Designing a minibinder against a bacterial DUF3224 protein

The surface the binder covers on this bacterial DUF3224 domain-containing protein is made of strands and their neighbouring loops. The strands carry several aromatic and aliphatic side chains, while the loops are more polar and rich in glycine.

The target sequence is: MRFSTRRRRESFAGRGPPTTTCCSPITDGGRPARQFTAARAGGADIHSSDSSFGSPGGGRNMKNVASSRFTIKSWEEKPYSEGQDLPKLTRAAVTKTFTGDIAGEGHVEYLMMYRSDGSATFVGLERVVGHVAGKAGSFVLQRTGIFENGVAKESYSVIPGSGTGELRSLRGEGTSALGHGTEHPLTLNYELG

The starting minibinder, 63 residues long, is: QREDGLTVDQMKRQFPDQFEELLRLYREHGRDAARRFLRSKPQFFLGPDEIEEFLDDFERRYI

The predicted pose of the binder on its target:
Amino acid sequence: MRFSTRRRRESFAGRGPPTTTCCSPITDGGRPARQFTAARAGGADIHSSDSSFGSPGGGRNMKNVASSRFTIKSWEEKPYSEGQDLPKLTRAAVTKTFTGDIAGEGHVEYLMMYRSDGSATFVGLERVVGHVAGKAGSFVLQRTGIFENGVAKESYSVIPGSGTGELRSLRGEGTSALGHGTEHPLTLNYELG
Amino acid sequence: QREDGLTVDQMKRQFPDQFEELLRLYREHGRDAARRFLRSKPQFFLGPDEIEEFLDDFERRYI
């Protein structure tokens, strides 16, 4: 018995390249830009109120704070799922330079979903190579957030087991609300050891 | 002094391809198209009021 199955070999020139710039990337977070609140008075914002640990008293097992800033070096973003009346999904490859207590280079791949008003929800994995408080190595941040009205609100954490070199035991987390500026704060509550 | 948000000069320097697209959109389709472009670009960190200020400066210099 012979099955004649007709496999379609589609020529794949049918989709235009997803290079349309209509879908905007999101910047990965850090803490709010300084245009904010007059005093930066610990705007107990997205994550300053610790939700998973009960007491907000400065992270239960995190003894250290890394205060840093980053700039975006490149942003390349392409749709990977779109259609009539479908919220667009994109992938954004973003590179950054970190300075401060975290110093080095970052590379994040974001997955973005855009709403019709231009706001977005995003997730990403970011590798940072360089130093944390002078200790050399690399680590990976898991990031999630929302961009709207010019502000990115975000949470991030060091993926357990991602550290290398002197950062092998690194654990950490943080939140941010990023606004204006080309230098963006990133604060990490962390432990080594 | 740094004020807020991305300036027109900073955009041209840091995102040259997107600056050229903004210029093309404005010249071919006007300010509303340019506004929509900027509103959907998170890397610029421009809220609604900053977009209008950005476009005022952009128009003065390049349009």
């Amino acid at each position: 018995m012979r099955f004649s199955t007709r496999r379609r070999r589609e020529s794949f020139a049918g989709r235009g390249p997803p290079t349309t710039t209509c879908c905007s990337p999101i910047t990965d977070g850090g803490r709010p830009a300084r245009q904010f609140t007059a005093a930066r008075a610990g705007g107990a914002d997205i994550h300053s109120s610790d939700s998973s640990f009960g007491s907000p008293g400065g992270g239960r097992n995190m003894k250290n704070v890394a205060s840093s800033r980053f700039t975006i070096k490149s942003w390349e973003e392409k749709p990977y799922s779109e259609g009539q009346d479908l919220p667009k999904l994109t992938r954004a490859a973003v590179t950054k330079t970190f300075t401060g207590d975290i110093a080095g280079e970052g590379h994040v791949e974001y997955l973005m979903m855009y709403r019709s008003d231009g706001s977005a929800t995003f997730v990403g994995l970011e590798r940072v190579v360089g130093h944390v408080a002078g200790k050399a190595g690399s680590f990976v941040l898991q990031r999630t957030g929302i961009f709207e009205n010019g502000v990115a609100k975000e949470s991030y954490s060091v993926i357990p087991g991602s550290g290398t070199g002197e950062l092998r035991s690194l654990r950490g987390e943080g939140t941010s609300a990023l606004g204006h500026g080309t230098e963006h704060p990133l604060t990490l509550n962390y432990e080594l050891g | 002094q740094r004020e807020d948000g991305l300036t027109v000069d900073q955009m041209k320097r840091q995102f040259p391809d997107q600056f050229e697209e903004l210029l093309r959109l404005y010249r071919e389709h006007g300010r509303d198209a340019a506004r929509r472009f900027l509103r959907s670009k998170p890397q610029f960190f421009l809220g609604p009021d900053e977009i209008e200020e950005f476009l005022d400066d952009f128009e003065r210099r390049y349009i």

All the structures and outcomes here are computed from a structural model, so they are plausible but unverified by measurement. Each candidate is made from the working design, the best sequence so far, and is compared with it. Substitutions are always in the binder.

The sequence containing D17K is predicted to bind the target more tightly. The starting design has no reliable placement on the target, and this candidate acquires one, although K17, in helix 2, makes no consistent contact. Reversing the charge may improve the overall electrostatic match, but the contacts do not explain the gain. D17K is carried forward.

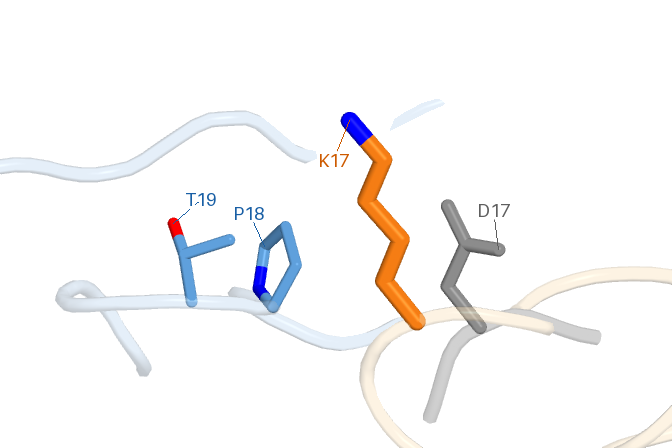
D17K is shown with the old side chain in gray, the new one in orange, and target residues P18 and T19 in blue. Dashes in these pictures mark polar contacts in a single prediction; the text counts only contacts that most of the models share.

When F44I/L46I is introduced, the modelled complex is far weaker. Both positions lie in the loop between helices 3 and 4, where F44 has no steady partner and L46 only grazes target G150. With two isoleucines, the binder can no longer be placed reliably. Beta-branched side chains restrict the backbone and may distort this loop, though either substitution could be responsible. Both are dropped.

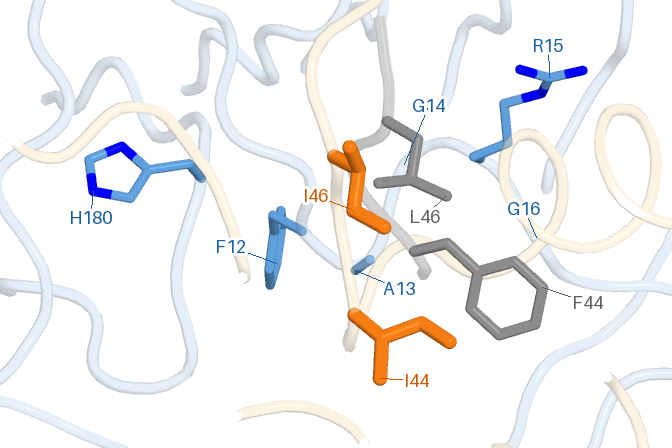
F44I/L46I is shown with target residues F12 through G16 and H180.

Carrying Q43F/F45A, the binder forms a predicted interaction much weaker than that of the working design. Before the change, Q43 rests against target W75, and F45, in the same loop, lies against target L178, G179 and H184. Afterwards there is no dependable pose. Alanine cannot fill the space of a phenyl ring, which is a plausible cause, but the added bulk at 43 may also hurt. The working design stands.

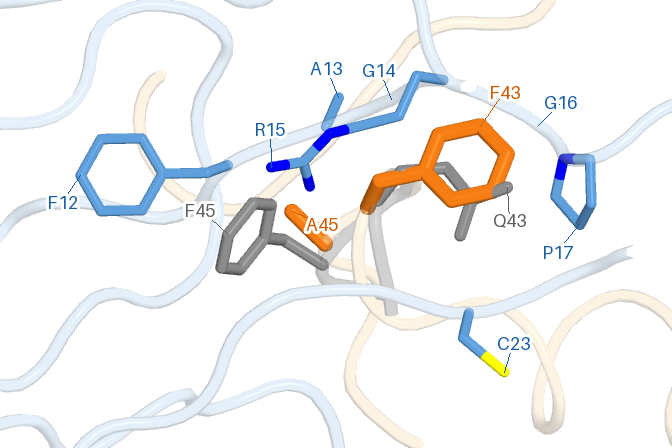
Q43F/F45A is laid onto the earlier pose, with target residues F12 through P17 and C23.

Following K17F/F44L, the target is expected to be bound far worse than by the working design. Neither K17 in helix 2 nor F44 in the loop has a consistent target contact, yet replacing them leaves the binder without a settled position. The contacts offer no explanation, and the lost charge cannot be separated from the change in the loop. Neither substitution is kept.

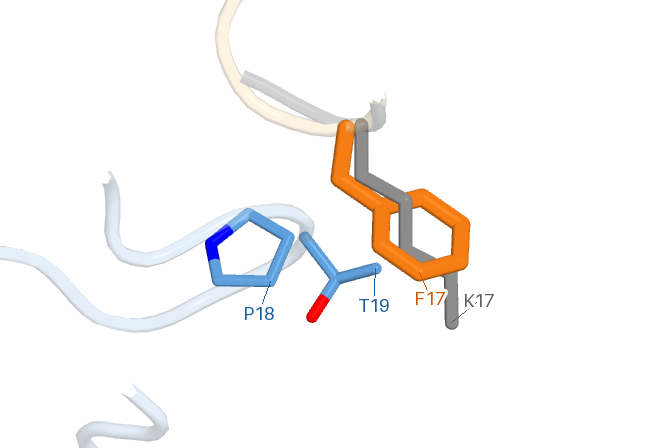
K17F is laid onto the earlier pose, with target P18 and T19.

Provided Q14K is present, the binder's hold on the target is predicted to tighten. Q14, in helix 1, brushes target I72 and K73, whereas K14 brushes I72 and T182. The binder shifts, and its D4 gains a backbone-to-backbone hydrogen bond with target T182. Since the lysine itself touches so little, the benefit probably comes through this repositioning. Q14K joins the working design.

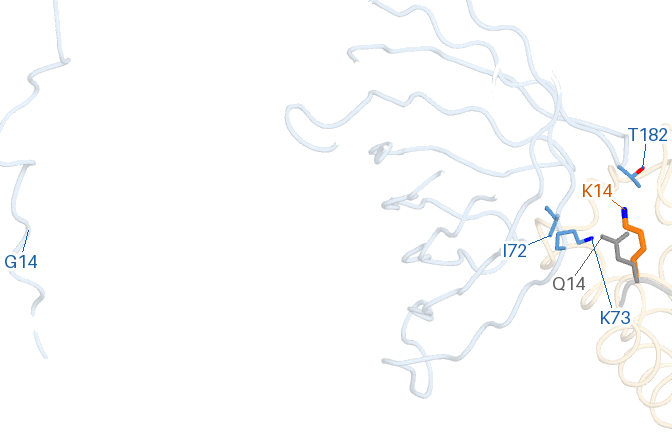
Q14K is shown with target G14, I72, K73 and T182.

For the E3N/S40A candidate, the computed result is a gain in binding over the working design. The binder adopts a different pose. In its N-terminal loop, where E3 has no steady contact, N3 sits against target G181 and E183 and hydrogen bonds to the backbone of T182 and E183. A neutral amide can donate hydrogen bonds and should suit the neighbourhood of E183 better than another carboxylate. In helix 3, S40 only skims target Y114 and G118, while the less polar A40 settles against them. Either change may contribute, and both are kept.

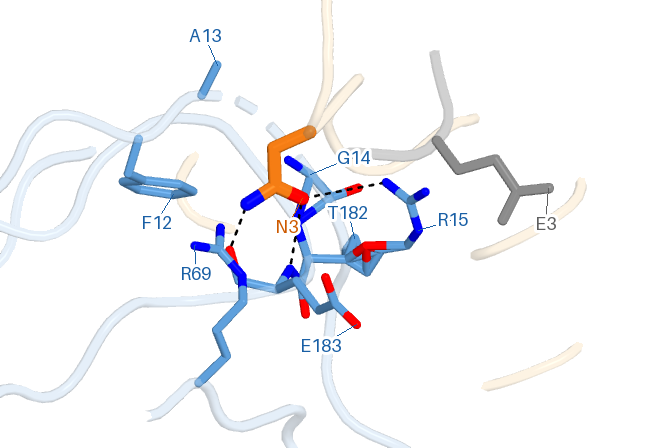
E3N is shown with the old binder laid onto the new pose, with target residues including R69, T182 and E183.

The sequence containing R2Y is modelled to bind with about the same tightness. R2, in the N-terminal loop, lies near the like charge of target R15. Tyrosine removes that pairing but finds no lasting partner as the pose shifts, suggesting that relieving the repulsion is not enough by itself. The working design retains R2.

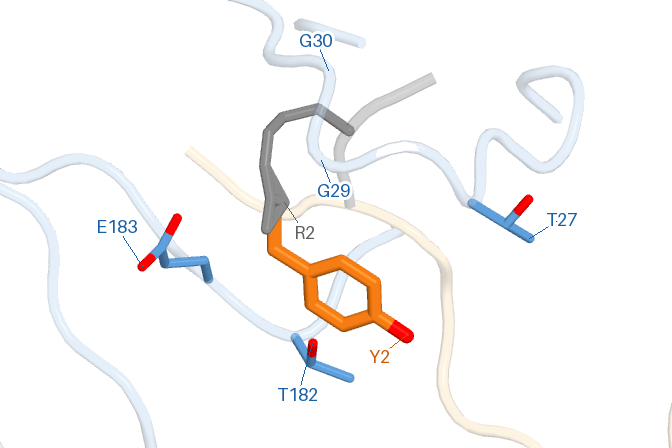
R2Y is shown with the old binder laid onto the new pose, with target T27, G29, G30, T182 and E183.

When Q43I is introduced, the predicted complex is much weaker. Isoleucine keeps this loop position against target W75 and even adds I72, but the binder shifts. Its N3 loses contact with target G181, along with the hydrogen bonds to the T182 and E183 backbone. The extra hydrophobic contact seems to cost a more valuable polar anchor elsewhere, and Q43 stays.

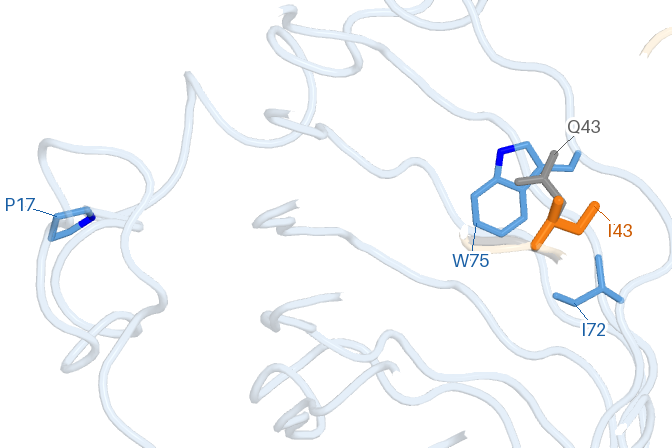
Q43I is shown with target P17, I72 and W75.

Carrying R2N/G5A, the binder forms a stronger modelled interaction than the working design does. Both substitutions are in the N-terminal loop, and the pose shifts. N2 removes the positive charge near target R15 without making a steady contact. G5 lightly touches target R15, H180, G181 and T182, while A5 touches only H180 and G181. No new contact accounts for the gain, although alanine may help by making the loop less flexible. The pair is carried forward.

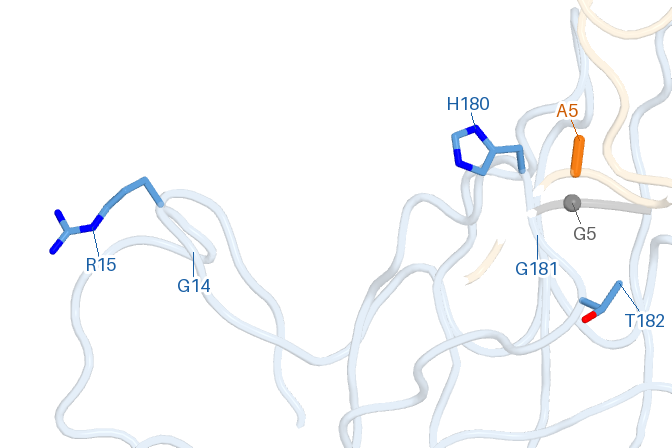
G5A is shown with target G14, R15, H180, G181 and T182.

Following L6I/G47S, the target is expected to be bound better than by the working design. Both loop positions keep their partners: residue 6 rests on target T182, and residue 47 grazes target N149 and G150. Elsewhere, binder F45 gains a backbone-to-backbone hydrogen bond with target H180, while binder R39 leaves target D117. The new bond may outweigh the lost contact, but it cannot be assigned to either substitution. Both enter the working design.

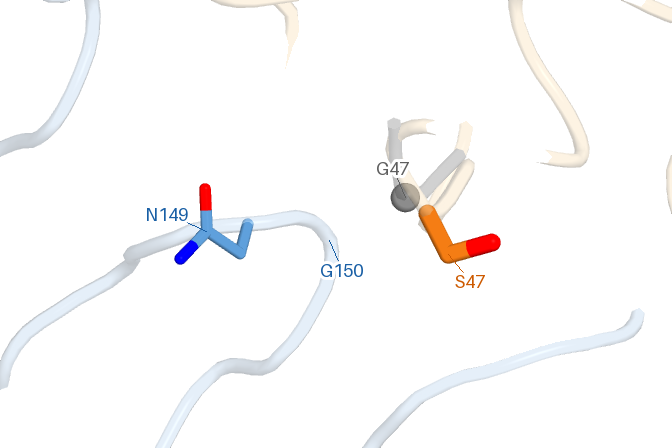
G47S is shown with target N149 and G150.

With N3P/A40G present, the binder's hold is predicted to loosen greatly. N3 lies against target G181 and E183, bonds to the T182 and E183 backbone, and bonds through its own backbone to target H180. Proline keeps none of this. In helix 3, G40 lacks the methyl group and now only skims target Y114 and G118. The bond between binder F45 and target H180 also disappears. Both sites suffer, and the candidate is set aside.

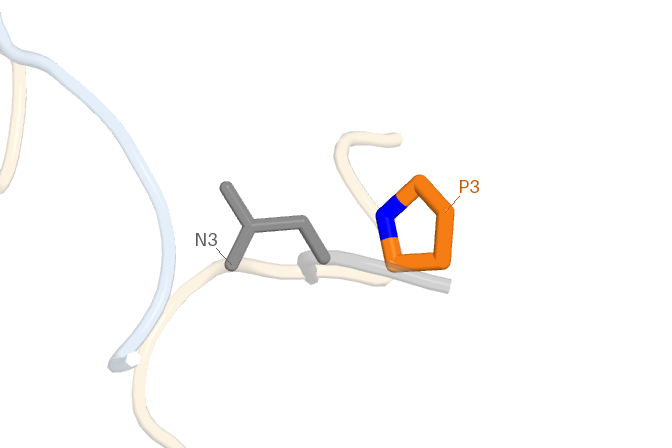
N3P is shown with the old binder laid onto the new pose, with no target residue near enough to draw.

For P42F/E50D, the computed result is a large loss of binding relative to the working design. Loop residue P42 nestles among target W75, Y114 and F147, and E50 in helix 4 hydrogen bonds to target H180. The candidate has no trustworthy pose. Proline fits well against aromatic rings and stiffens a loop, so a bulky replacement could spoil both fit and shape, though the shorter acid may share the blame. Neither is adopted.

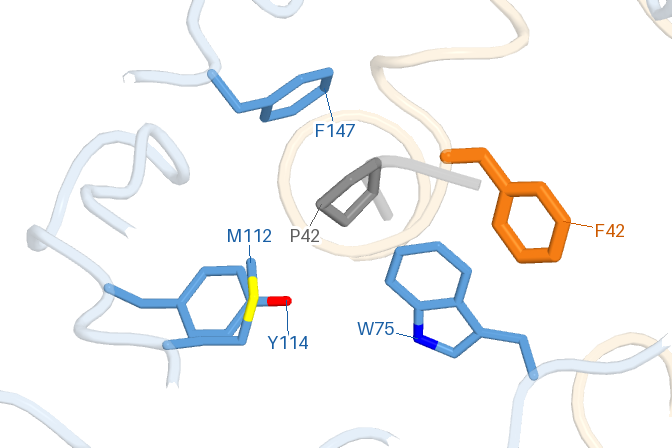
P42F is laid onto the earlier pose, with target W75, M112, Y114 and F147.

The sequence containing N3P alone is predicted to bind far more loosely. Position 3 again loses its contacts along target H180 to E183, and binder F45 again loses its backbone bond to H180. Proline is therefore damaging even with A40 intact, presumably because it has neither a backbone NH nor a side-chain amide and also constrains the chain. N3 remains.

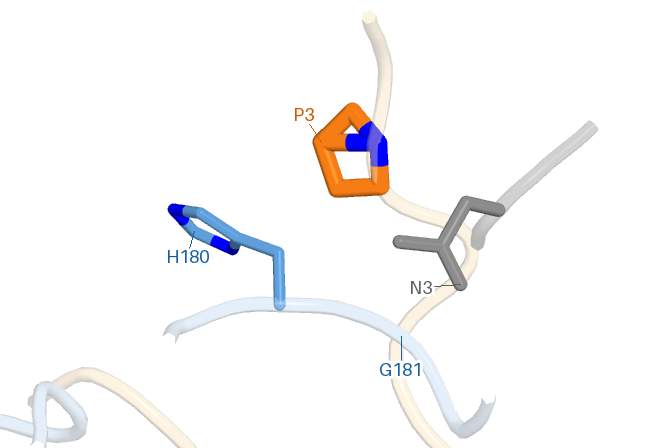
N3P is shown with the old binder laid onto the new pose, with target H180 and G181.

When Q43R is introduced, the modelled complex is far weaker. Arginine still lies on target W75, but the binder moves. Its A5 and F45 gain packing against target H180, and F45 also meets target G150. Meanwhile binder N3, I6 and F15 lose their packing against target E183, T182 and I72, respectively. As with isoleucine, touching W75 is not sufficient; glutamine appears to do so while leaving the other contacts aligned. Q43 is retained.

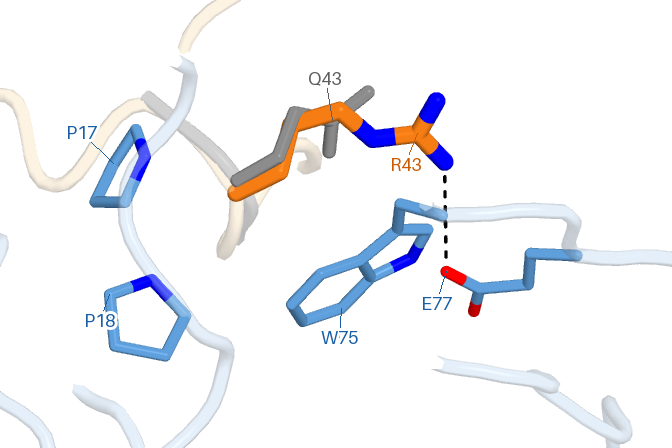
Q43R is shown with the old binder laid onto the new pose, with target P17, P18, W75 and E77.

Carrying F44L/E50D, the binder forms a weaker predicted interaction than the working design does. L44 gives up the faint contact of F44 with target G181, while D50 preserves the hydrogen bond to target H180. Binder K14 gains a bond to the backbone of target I72, and binder F15 meets target W75, but the backbone bond from binder F45 to H180 is lost. That loss may be decisive, whichever substitution causes it. Both are discarded.

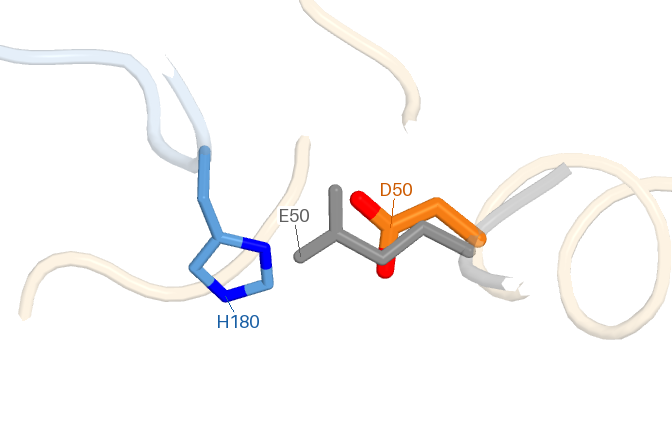
E50D is shown with target H180.

Following A5S, the target is expected to be bound about as well as by the working design. A5 lightly touches target H180 and G181, whereas S5 hydrogen bonds to H180 in a shifted pose. The new bond may only repay the cost of taking a hydroxyl out of water. A5 stays.

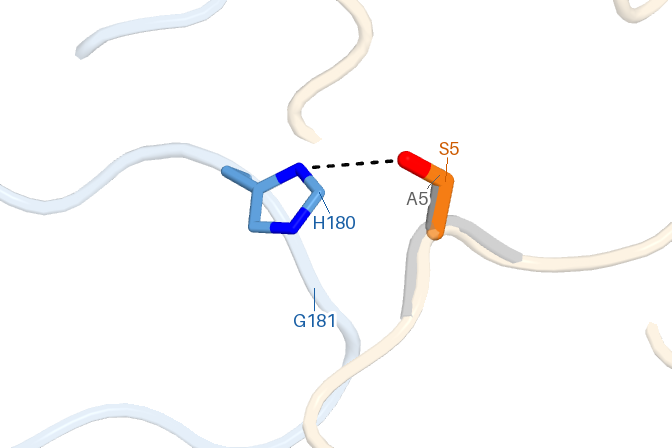
A5S is shown with the old binder laid onto the new pose, with target H180 and G181.

The best design overall carries R2N/E3N/G5A/L6I/Q14K/D17K/S40A/G47S. It is predicted to bind far better than the starting design, and its interface is modelled with confidence.

Its sequence is: QNNDAITVDQMKRKFPKQFEELLRLYREHGRDAARRFLRAKPQFFLSPDEIEEFLDDFERRYI

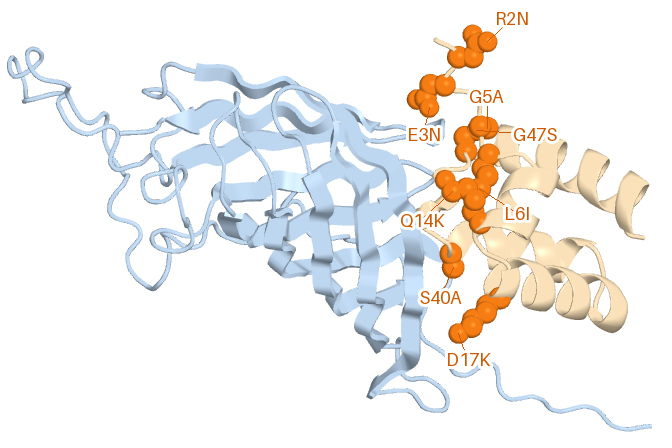
The final complex is shown with the target in pale blue, the binder in pale orange, and side chains that differ from the start as orange spheres.

The predictions favor a binder that grips the target's H180 to E183 loop with hydrogen bonds, largely to its backbone. That means a neutral amide at binder position 3, supported by an aliphatic residue at 6 against target T182 and an acid at 50 reaching H180. Binder F45 adds a backbone bond to H180 and sets its aromatic side chain against target L178, G179 and H184, while binder P48 rests on target N149.

Across the strands, the predictions favor compact P42 against target W75, Y114 and F147, small A40 against target Y114 and G118, and glutamine at 43 against W75. In the final model, binder F15 also covers target I72, binder Q18 bonds to the W75 backbone, and binder K17 forms a salt bridge with target E76, consistent with a preference for positive charge there. The clearest things to avoid are proline at 3 and isoleucine or arginine at 43. Substitutions at 42 and 44 to 46 also fare badly, though they are tried only in pairs. A new contact is not expected to help if it pulls the binder out of its hydrogen bonds with the target loop.